User: The target is an SH3 domain-containing protein from Stomatobaculum.

Target sequence: MYLVCRSAAMYHSLTMFVSNCAESISLRESPSTQARALRQSPFGAPVTVLESAENGFYEVIYNGRRGYALAQYLSY

Starting binder: MEEALRRLERRILKSGGMSPREKIDAILVILRFAREGASERTREEFARKFPKIYKLFPEEIEAIAKANQD

A model of the two together, with the target as the first chain:
Amino acid sequence: MYLVCRSAAMYHSLTMFVSNCAESISLRESPSTQARALRQSPFGAPVTVLESAENGFYEVIYNGRRGYALAQYLSY
Amino acid sequence: MEEALRRLERRILKSGGMSPREKIDAILVILRFAREGASERTREEFARKFPKIYKLFPEEIEAIAKANQD
């Protein structure tokens, strides 16, 4: 079941860029600043933004990993 | 449909009188409408939440939201 529902989300998505940080931002497991950080996404990196989420987060894909990043650190 | 979506996205981003965050949040909802469609209630909720954007592009947003209902 690895191929289900992937293409539609990517097709109707938005590219934004990591900003407003010194070096990087956390890509988190859930939409909370208390959630585990899965990766660091460096300043200027492109991310695919899928949905608005809770607590000021967007649901994103960075470098093939789905997670959550604070909207304040993403710019168009 | 894809050309219309990208054109609408650009027009929203170029619009004045709204914060970048408000514009991006609205664009993300419109992209969801394109993926799954939106009921009349969901479209009314969009109009209440993003009234300036809905006022600027009402027919474009409705057309995108209804495309999966045909």

Advisor: All structures and outcomes here come from computed predictions, with no affinities measured.

User: With the starting binder as the template, what does I24P do?

Advisor: Binder I24, in helix 2, nestles against target L14, M16, Y58 and Y76. The candidate is a far poorer predicted binder, with no reliable pose. Proline probably distorts the helix and covers less of this hydrophobic patch.

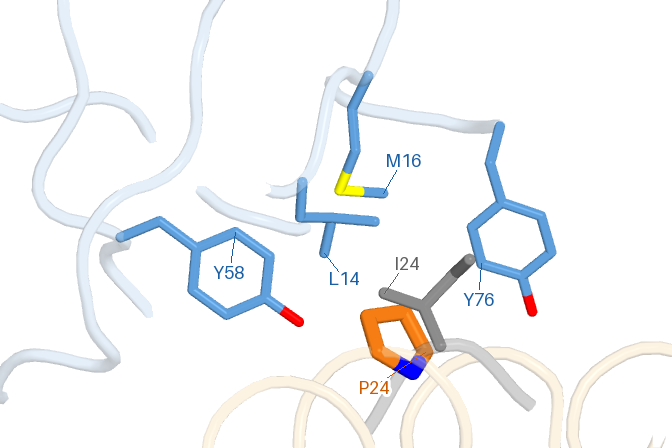
I24P near target L14, M16, Y58 and Y76, with the old side chain gray, the new one orange and target residues blue. Dashes in these pictures mark polar contacts in a single prediction; a bond that most other predictions lack is treated as absent in the text.

User: What about K14R with I24F?

Advisor: Binder K14, in helix 1, has no consistent target contact, while I24 fills the hydrophobic patch. Predicted binding is much weaker, and the placement is uncertain. Phenylalanine may be too bulky, though the changes cannot be separated.

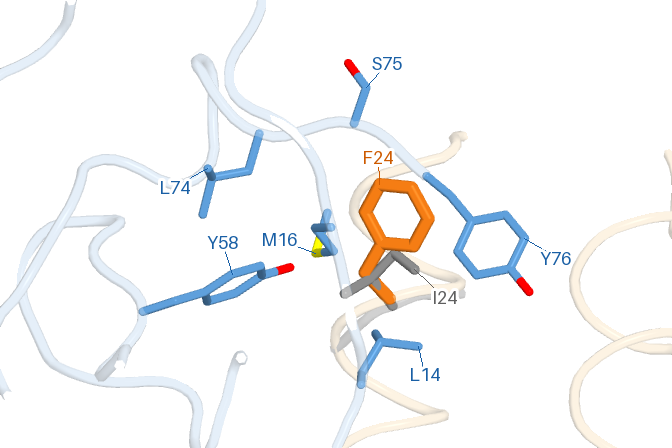
I24F beside target L14, M16, Y58 and Y76.

User: And E2L with L31Q?

Advisor: E2, in helix 1, touches target Y11, and L31, in helix 2, rests on target H12 and S13. The modelled interface deteriorates sharply, leaving no dependable pose. Glutamine may be too polar here, but E2L could also contribute.

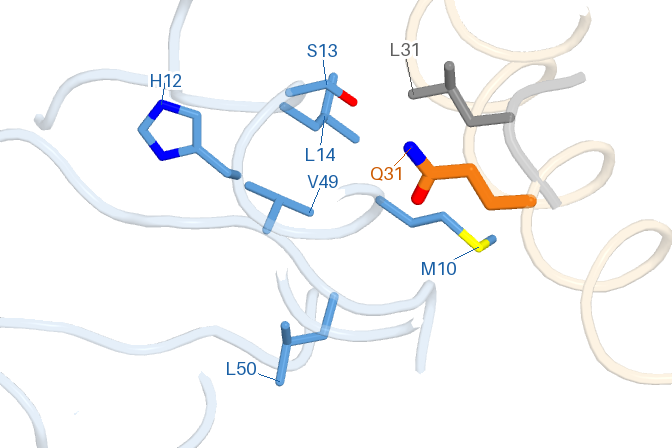
L31Q near target H12, S13 and L14.

User: How does L13M with L31F fare?

Advisor: Binder L13, in helix 1, leans on target Y76, and L31 on the target's H12–S13 loop. This candidate is a better predicted binder and becomes the template. M13 keeps the Y76 contact, and F31 additionally reaches target L14. Binder I27 replaces I24 against L14, and binder R6 gains a hydrogen bond to the target M10 backbone. The ring plausibly covers more surface, although either change could be responsible.

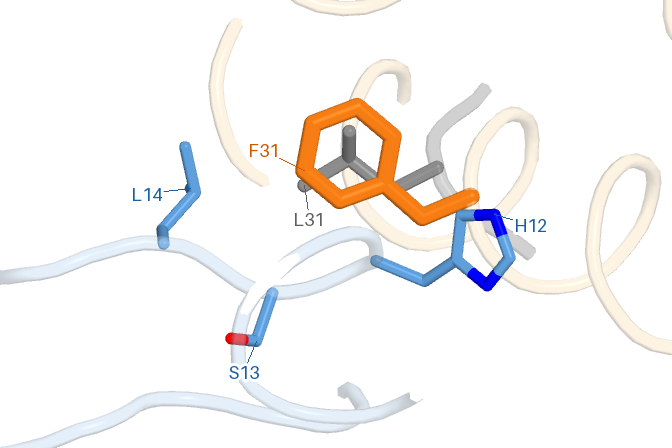
L31F against target H12, S13 and L14.

User: What happens with F31H?

Advisor: F31 lies across target H12, S13 and L14. The change is computed to be unfavorable, so phenylalanine stays. Histidine keeps those neighbors and hydrogen-bonds to the H12 backbone. I24 regains target L14, but binder E2 leaves target Y11 and R6 loses its bond to M10. A nonpolar ring seems worth more here than the new hydrogen bond.

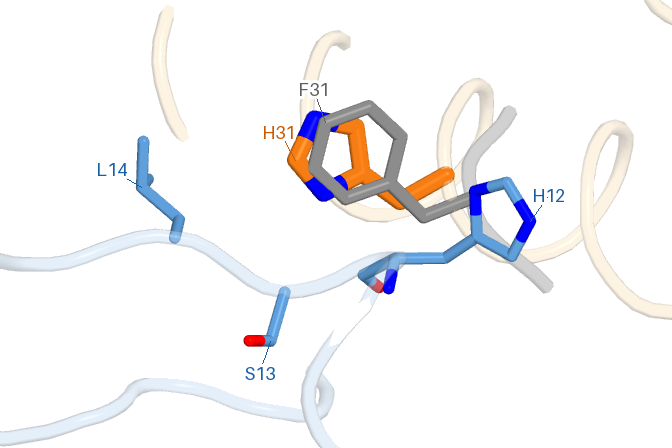
F31H beside target H12, S13 and L14.

User: What about reversing a charge with R35E?

Advisor: R35, in helix 2, touches target H12, hydrogen-bonds to its backbone and forms a salt bridge with target E51. The modelled interface improves, and E35 joins M13 and F31 in the template. Glutamate gives up the salt bridge but contacts target M10, Y11 and H12, bonding to the histidine's side chain and backbone. Binder R32 gains bonds to the target H12 and L50 backbones, and I24 returns to L14, while the E2–Y11 and R6–M10 contacts lapse. The gain may come from a closer polar fit around H12, with less positive charge beside R32.

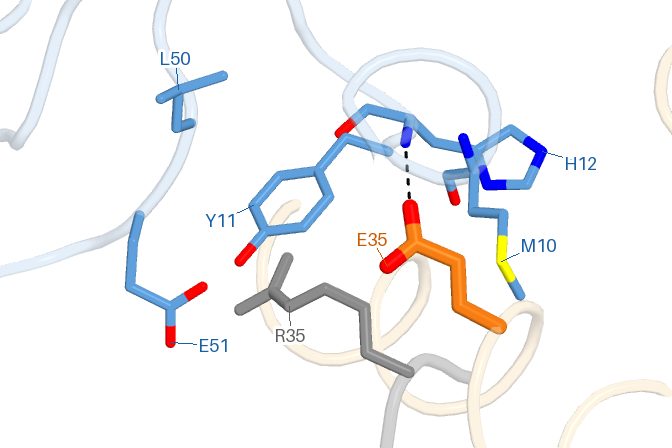
R35E among target M10, Y11, H12, L50 and E51.

User: What does D25S do?

Advisor: D25, in helix 2, hydrogen-bonds to target S52 and Y58. Predicted binding is far weaker, and no convincing pose emerges. Serine is probably too short to bridge those hydroxyls as the carboxylate does.

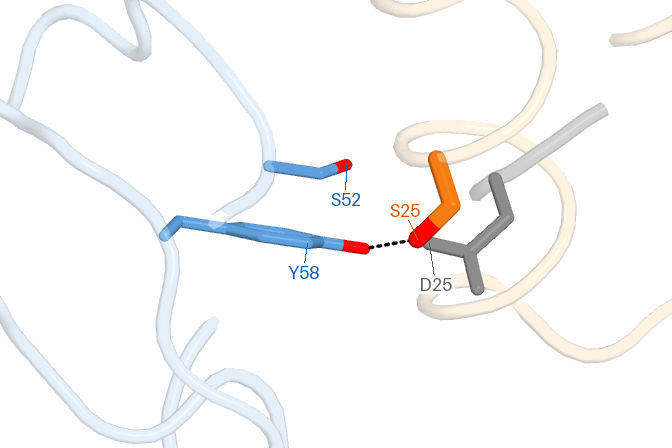
D25S near target S52 and Y58.

User: And R21A with E35F?

Advisor: R21, in helix 2, lies along target G56, Y58 and A71, hydrogen-bonding to Y58. E35 engages the target's M10–H12 stretch. Together the changes are computed to be strongly unfavorable, with no trustworthy placement. Neither new side chain can hydrogen-bond, so either could be costly.

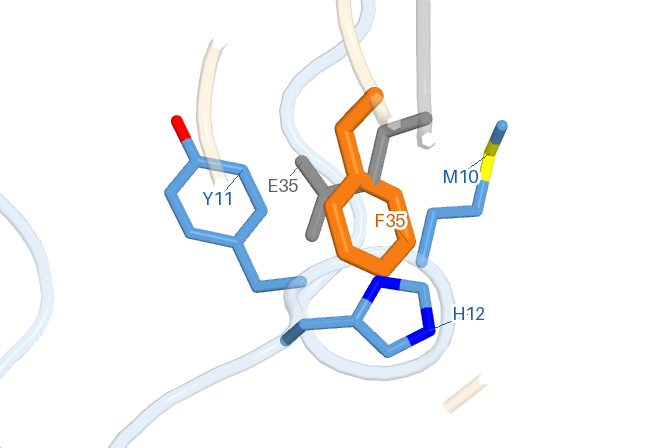
E35F, overlaid on the template's pose, near target M10, Y11 and H12.

User: How about M13W with F31Y?

Advisor: M13 touches target Y76, and F31 covers target H12, S13 and L14. The result is a much poorer predicted binder whose position is unresolved. Tryptophan's bulk or tyrosine's added hydroxyl might fit badly, but neither is tested alone.

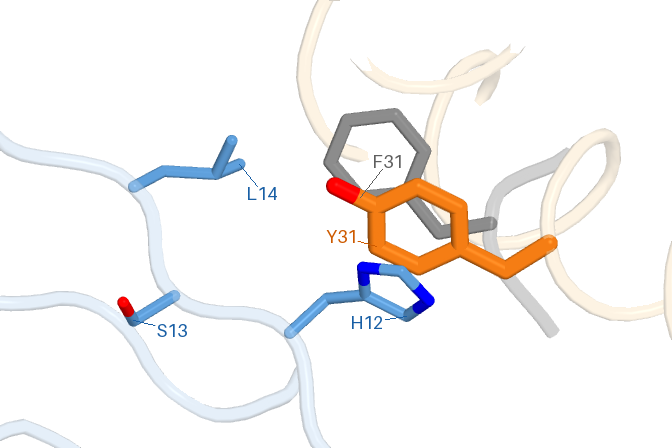
F31Y beside target H12, S13 and L14.

User: What about E35W on its own?

Advisor: E35 sits against target M10, Y11 and H12, hydrogen-bonding to H12. The modelled interface deteriorates badly, and no reliable pose remains. A large ring probably cannot reproduce glutamate's polar fit, which would also be consistent with the E35F candidate.

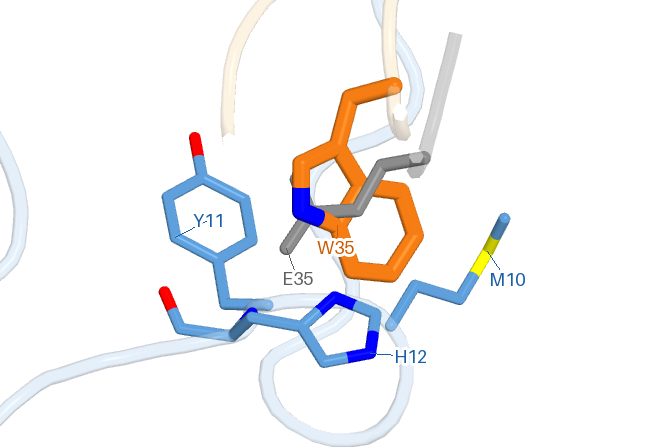
E35W, overlaid on the template's pose, near target M10, Y11 and H12.

User: What does R32N do?

Advisor: R32, in helix 2, forms a salt bridge with target E51 and hydrogen-bonds to the target H12 and L50 backbones. Predicted binding drops to a much weaker level, with the pose in doubt. Asparagine likely lacks the reach and charge to link these sites.

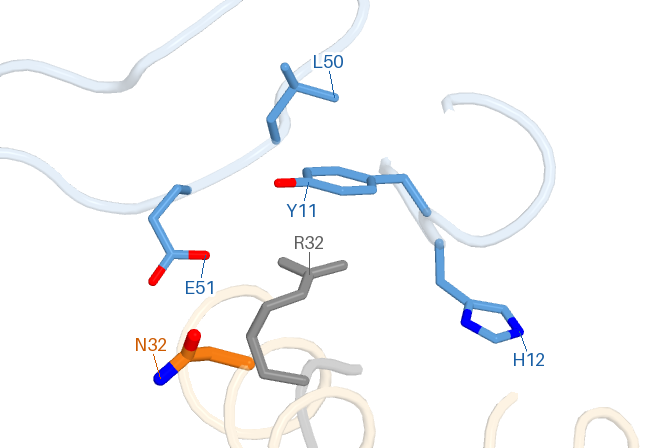
R32N, overlaid on the template's pose, near target H12, L50 and E51.

User: And E9F?

Advisor: E9, in helix 1, touches target L14 and Y76 and hydrogen-bonds to Y76. The change is computed to be highly unfavorable, yielding no credible placement. Phenylalanine cannot keep that bond, and its nonpolar surface apparently does not compensate.

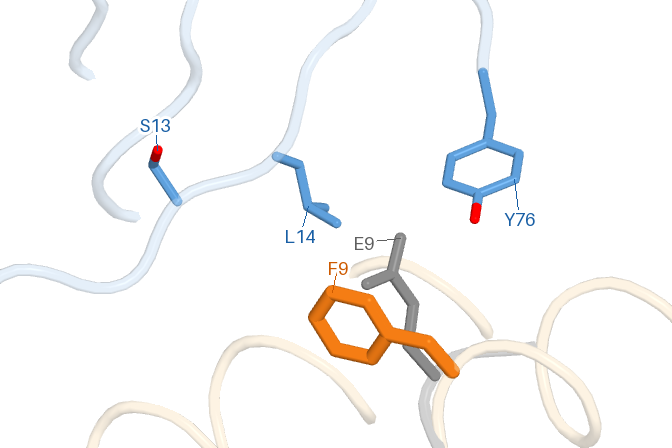
E9F, overlaid on the template's pose, near target S13, L14 and Y76.

User: How does R6M with R21I fare?

Advisor: In the template, R6 in helix 1 hydrogen-bonds to the target S13 backbone, while R21 bonds to target Y58 and touches G56 and A71. This is a far poorer predicted binder, without a settled pose. Both changes remove a hydrogen-bond donor and a positive charge, and either loss may matter.

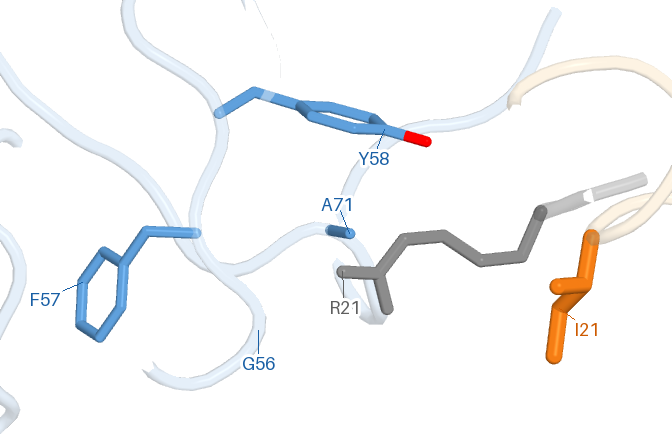
R21I, overlaid on the template's pose, near target G56, F57, Y58 and A71.

User: What about L5F with D25K?

Advisor: L5, in helix 1, rests on target H12, and D25 bridges target S52 and Y58. The modelled interface deteriorates severely, and the binder cannot be placed with confidence. Lysine replaces a short acceptor with a long, positive donor, a plausible cause, though the effect of L5F is unknown.

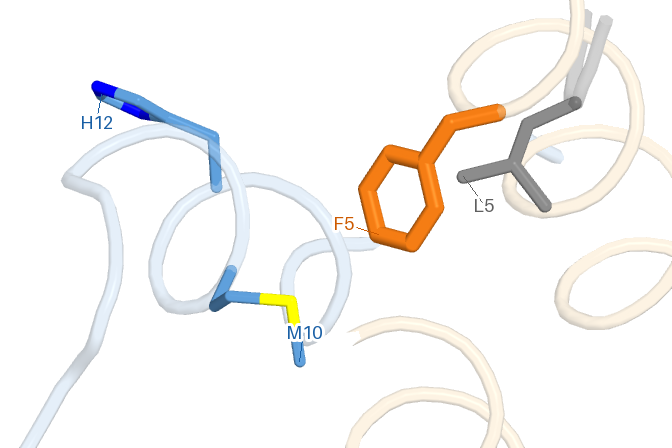
L5F near target M10 and H12.

User: And E9H with R21M?

Advisor: E9 hydrogen-bonds to target Y76, and R21 to target Y58. Predicted binding is much weaker, with no dependable pose. Histidine may not match glutamate's geometry, and methionine lacks arginine's polar tip, so either tyrosine could lose its partner.

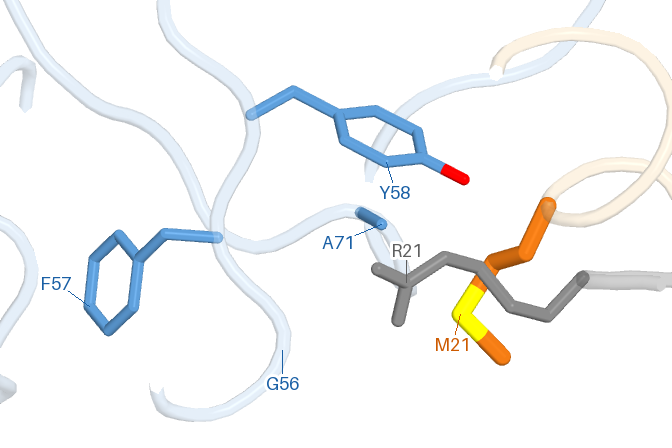
R21M near target G56, F57, Y58 and A71.

User: What happens with R6E and E9V?

Advisor: R6 bonds to the target S13 backbone, while E9 contacts target L14 and Y76. The pair is computed to be very unfavorable, and the placement is uncertain. Glutamate cannot donate arginine's hydrogen bond and valine cannot accept one from Y76, so either might explain it.

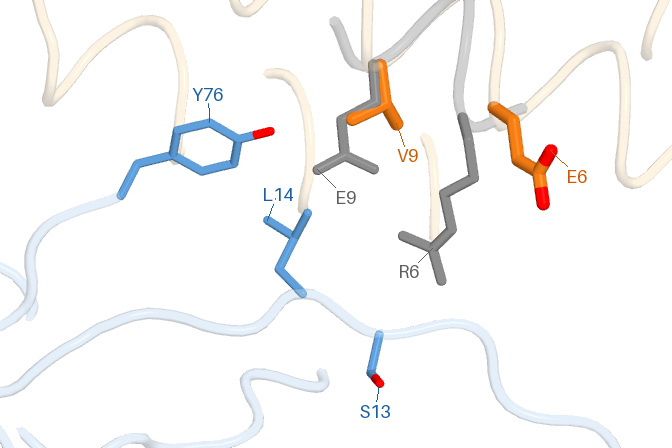
R6E and E9V, overlaid on the template's pose, near target S13, L14 and Y76.

User: How about F31K?

Advisor: F31 spreads its ring over target H12, S13 and L14. The candidate is a much poorer predicted binder. Lysine still touches those residues, but binder R6 loses its bond to S13, and binder E9 and I27 lose contact with target L14. A flexible, charged chain probably supports the surrounding packing less well than a nonpolar ring.

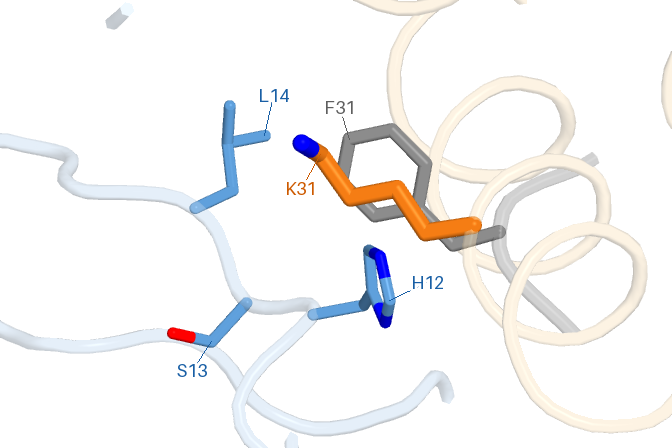
F31K against target H12, S13 and L14.

User: And R6N with I24W?

Advisor: R6 reaches the target S13 backbone, and I24 sits among target L14, M16, Y58 and Y76. The modelled interface deteriorates greatly, with no convincing pose. Tryptophan may overfill the patch, as suspected for phenylalanine, while asparagine may fall short of S13.

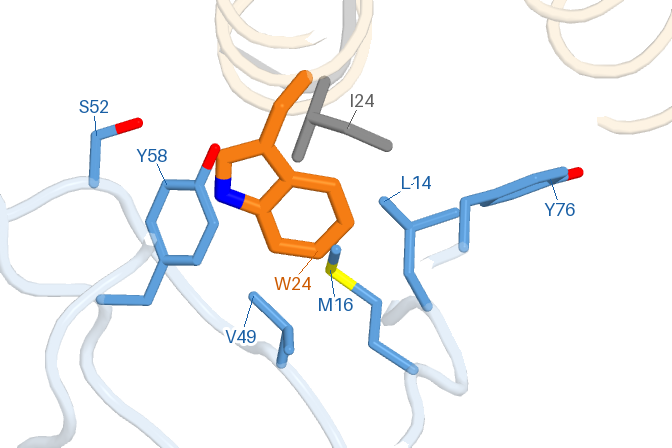
I24W, overlaid on the template's pose, among target L14, M16, Y58 and Y76.

User: What does D25E do?

Advisor: D25 hydrogen-bonds to target S52 and Y58. Although the charge is unchanged, predicted binding is far weaker. E25 touches Y58 but bonds to neither hydroxyl, and binder L28 loses its contact with Y58. The extra methylene likely misplaces the carboxylate. Together with D25S, this suggests a need for aspartate's exact geometry.

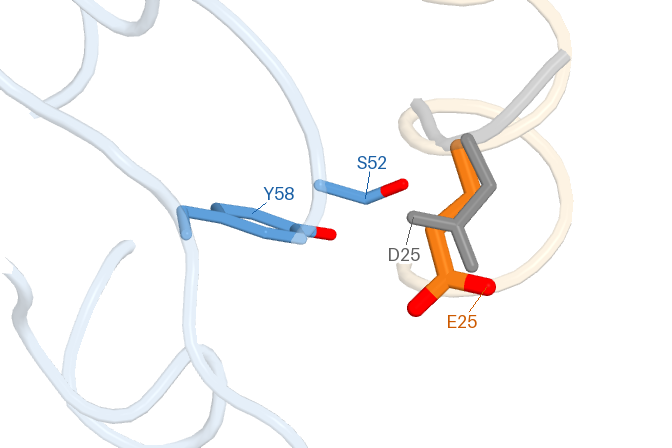
D25E beside target S52 and Y58.

User: Which design is best overall?

Advisor: It is the template carrying L13M, L31F and R35E, a far better predicted binder than the start, with a confidently modelled interface.

Final sequence: MEEALRRLERRIMKSGGMSPREKIDAILVIFRFAEEGASERTREEFARKFPKIYKLFPEEIEAIAKANQD

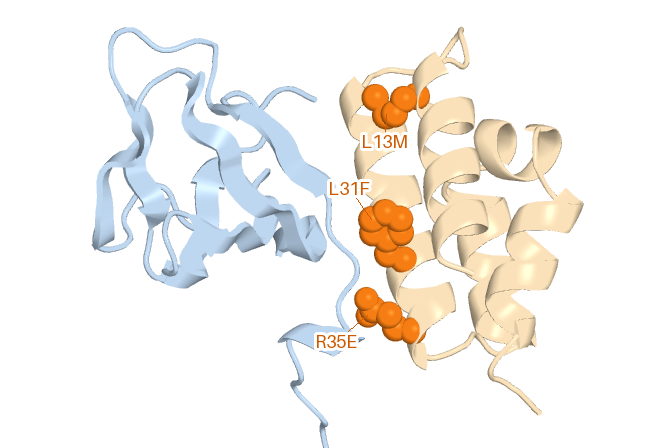
The whole final complex, with the target pale blue, the binder pale orange and side chains that differ from the start as orange spheres.

User: What does this target want from a binder?

Advisor: The predictions favor a helix 2 that lays nonpolar side chains along the target's strands: I24 among target L14, M16, Y58 and Y76, with binder I27 and L28 alongside. At binder position 31, phenylalanine suits the target's H12–L14 stretch better than histidine or lysine.

Around that core, they favor closely matched polar groups: a short carboxylate at 25 for target S52 and Y58, arginine at 32 for target E51 and nearby backbone, and glutamate at 35 for target H12. From helix 1, E9 bonds to target Y76, with M13 packed beside it. Binder R6 and R21 also look worth keeping, though they are only ever changed alongside other residues.

The predictions argue against proline at 24, changing the length of the side chain at 25, shortening R32, and replacing E9 or E35 with large aromatics. Bulky rings at 24 are also suspect, although that evidence comes only from paired changes.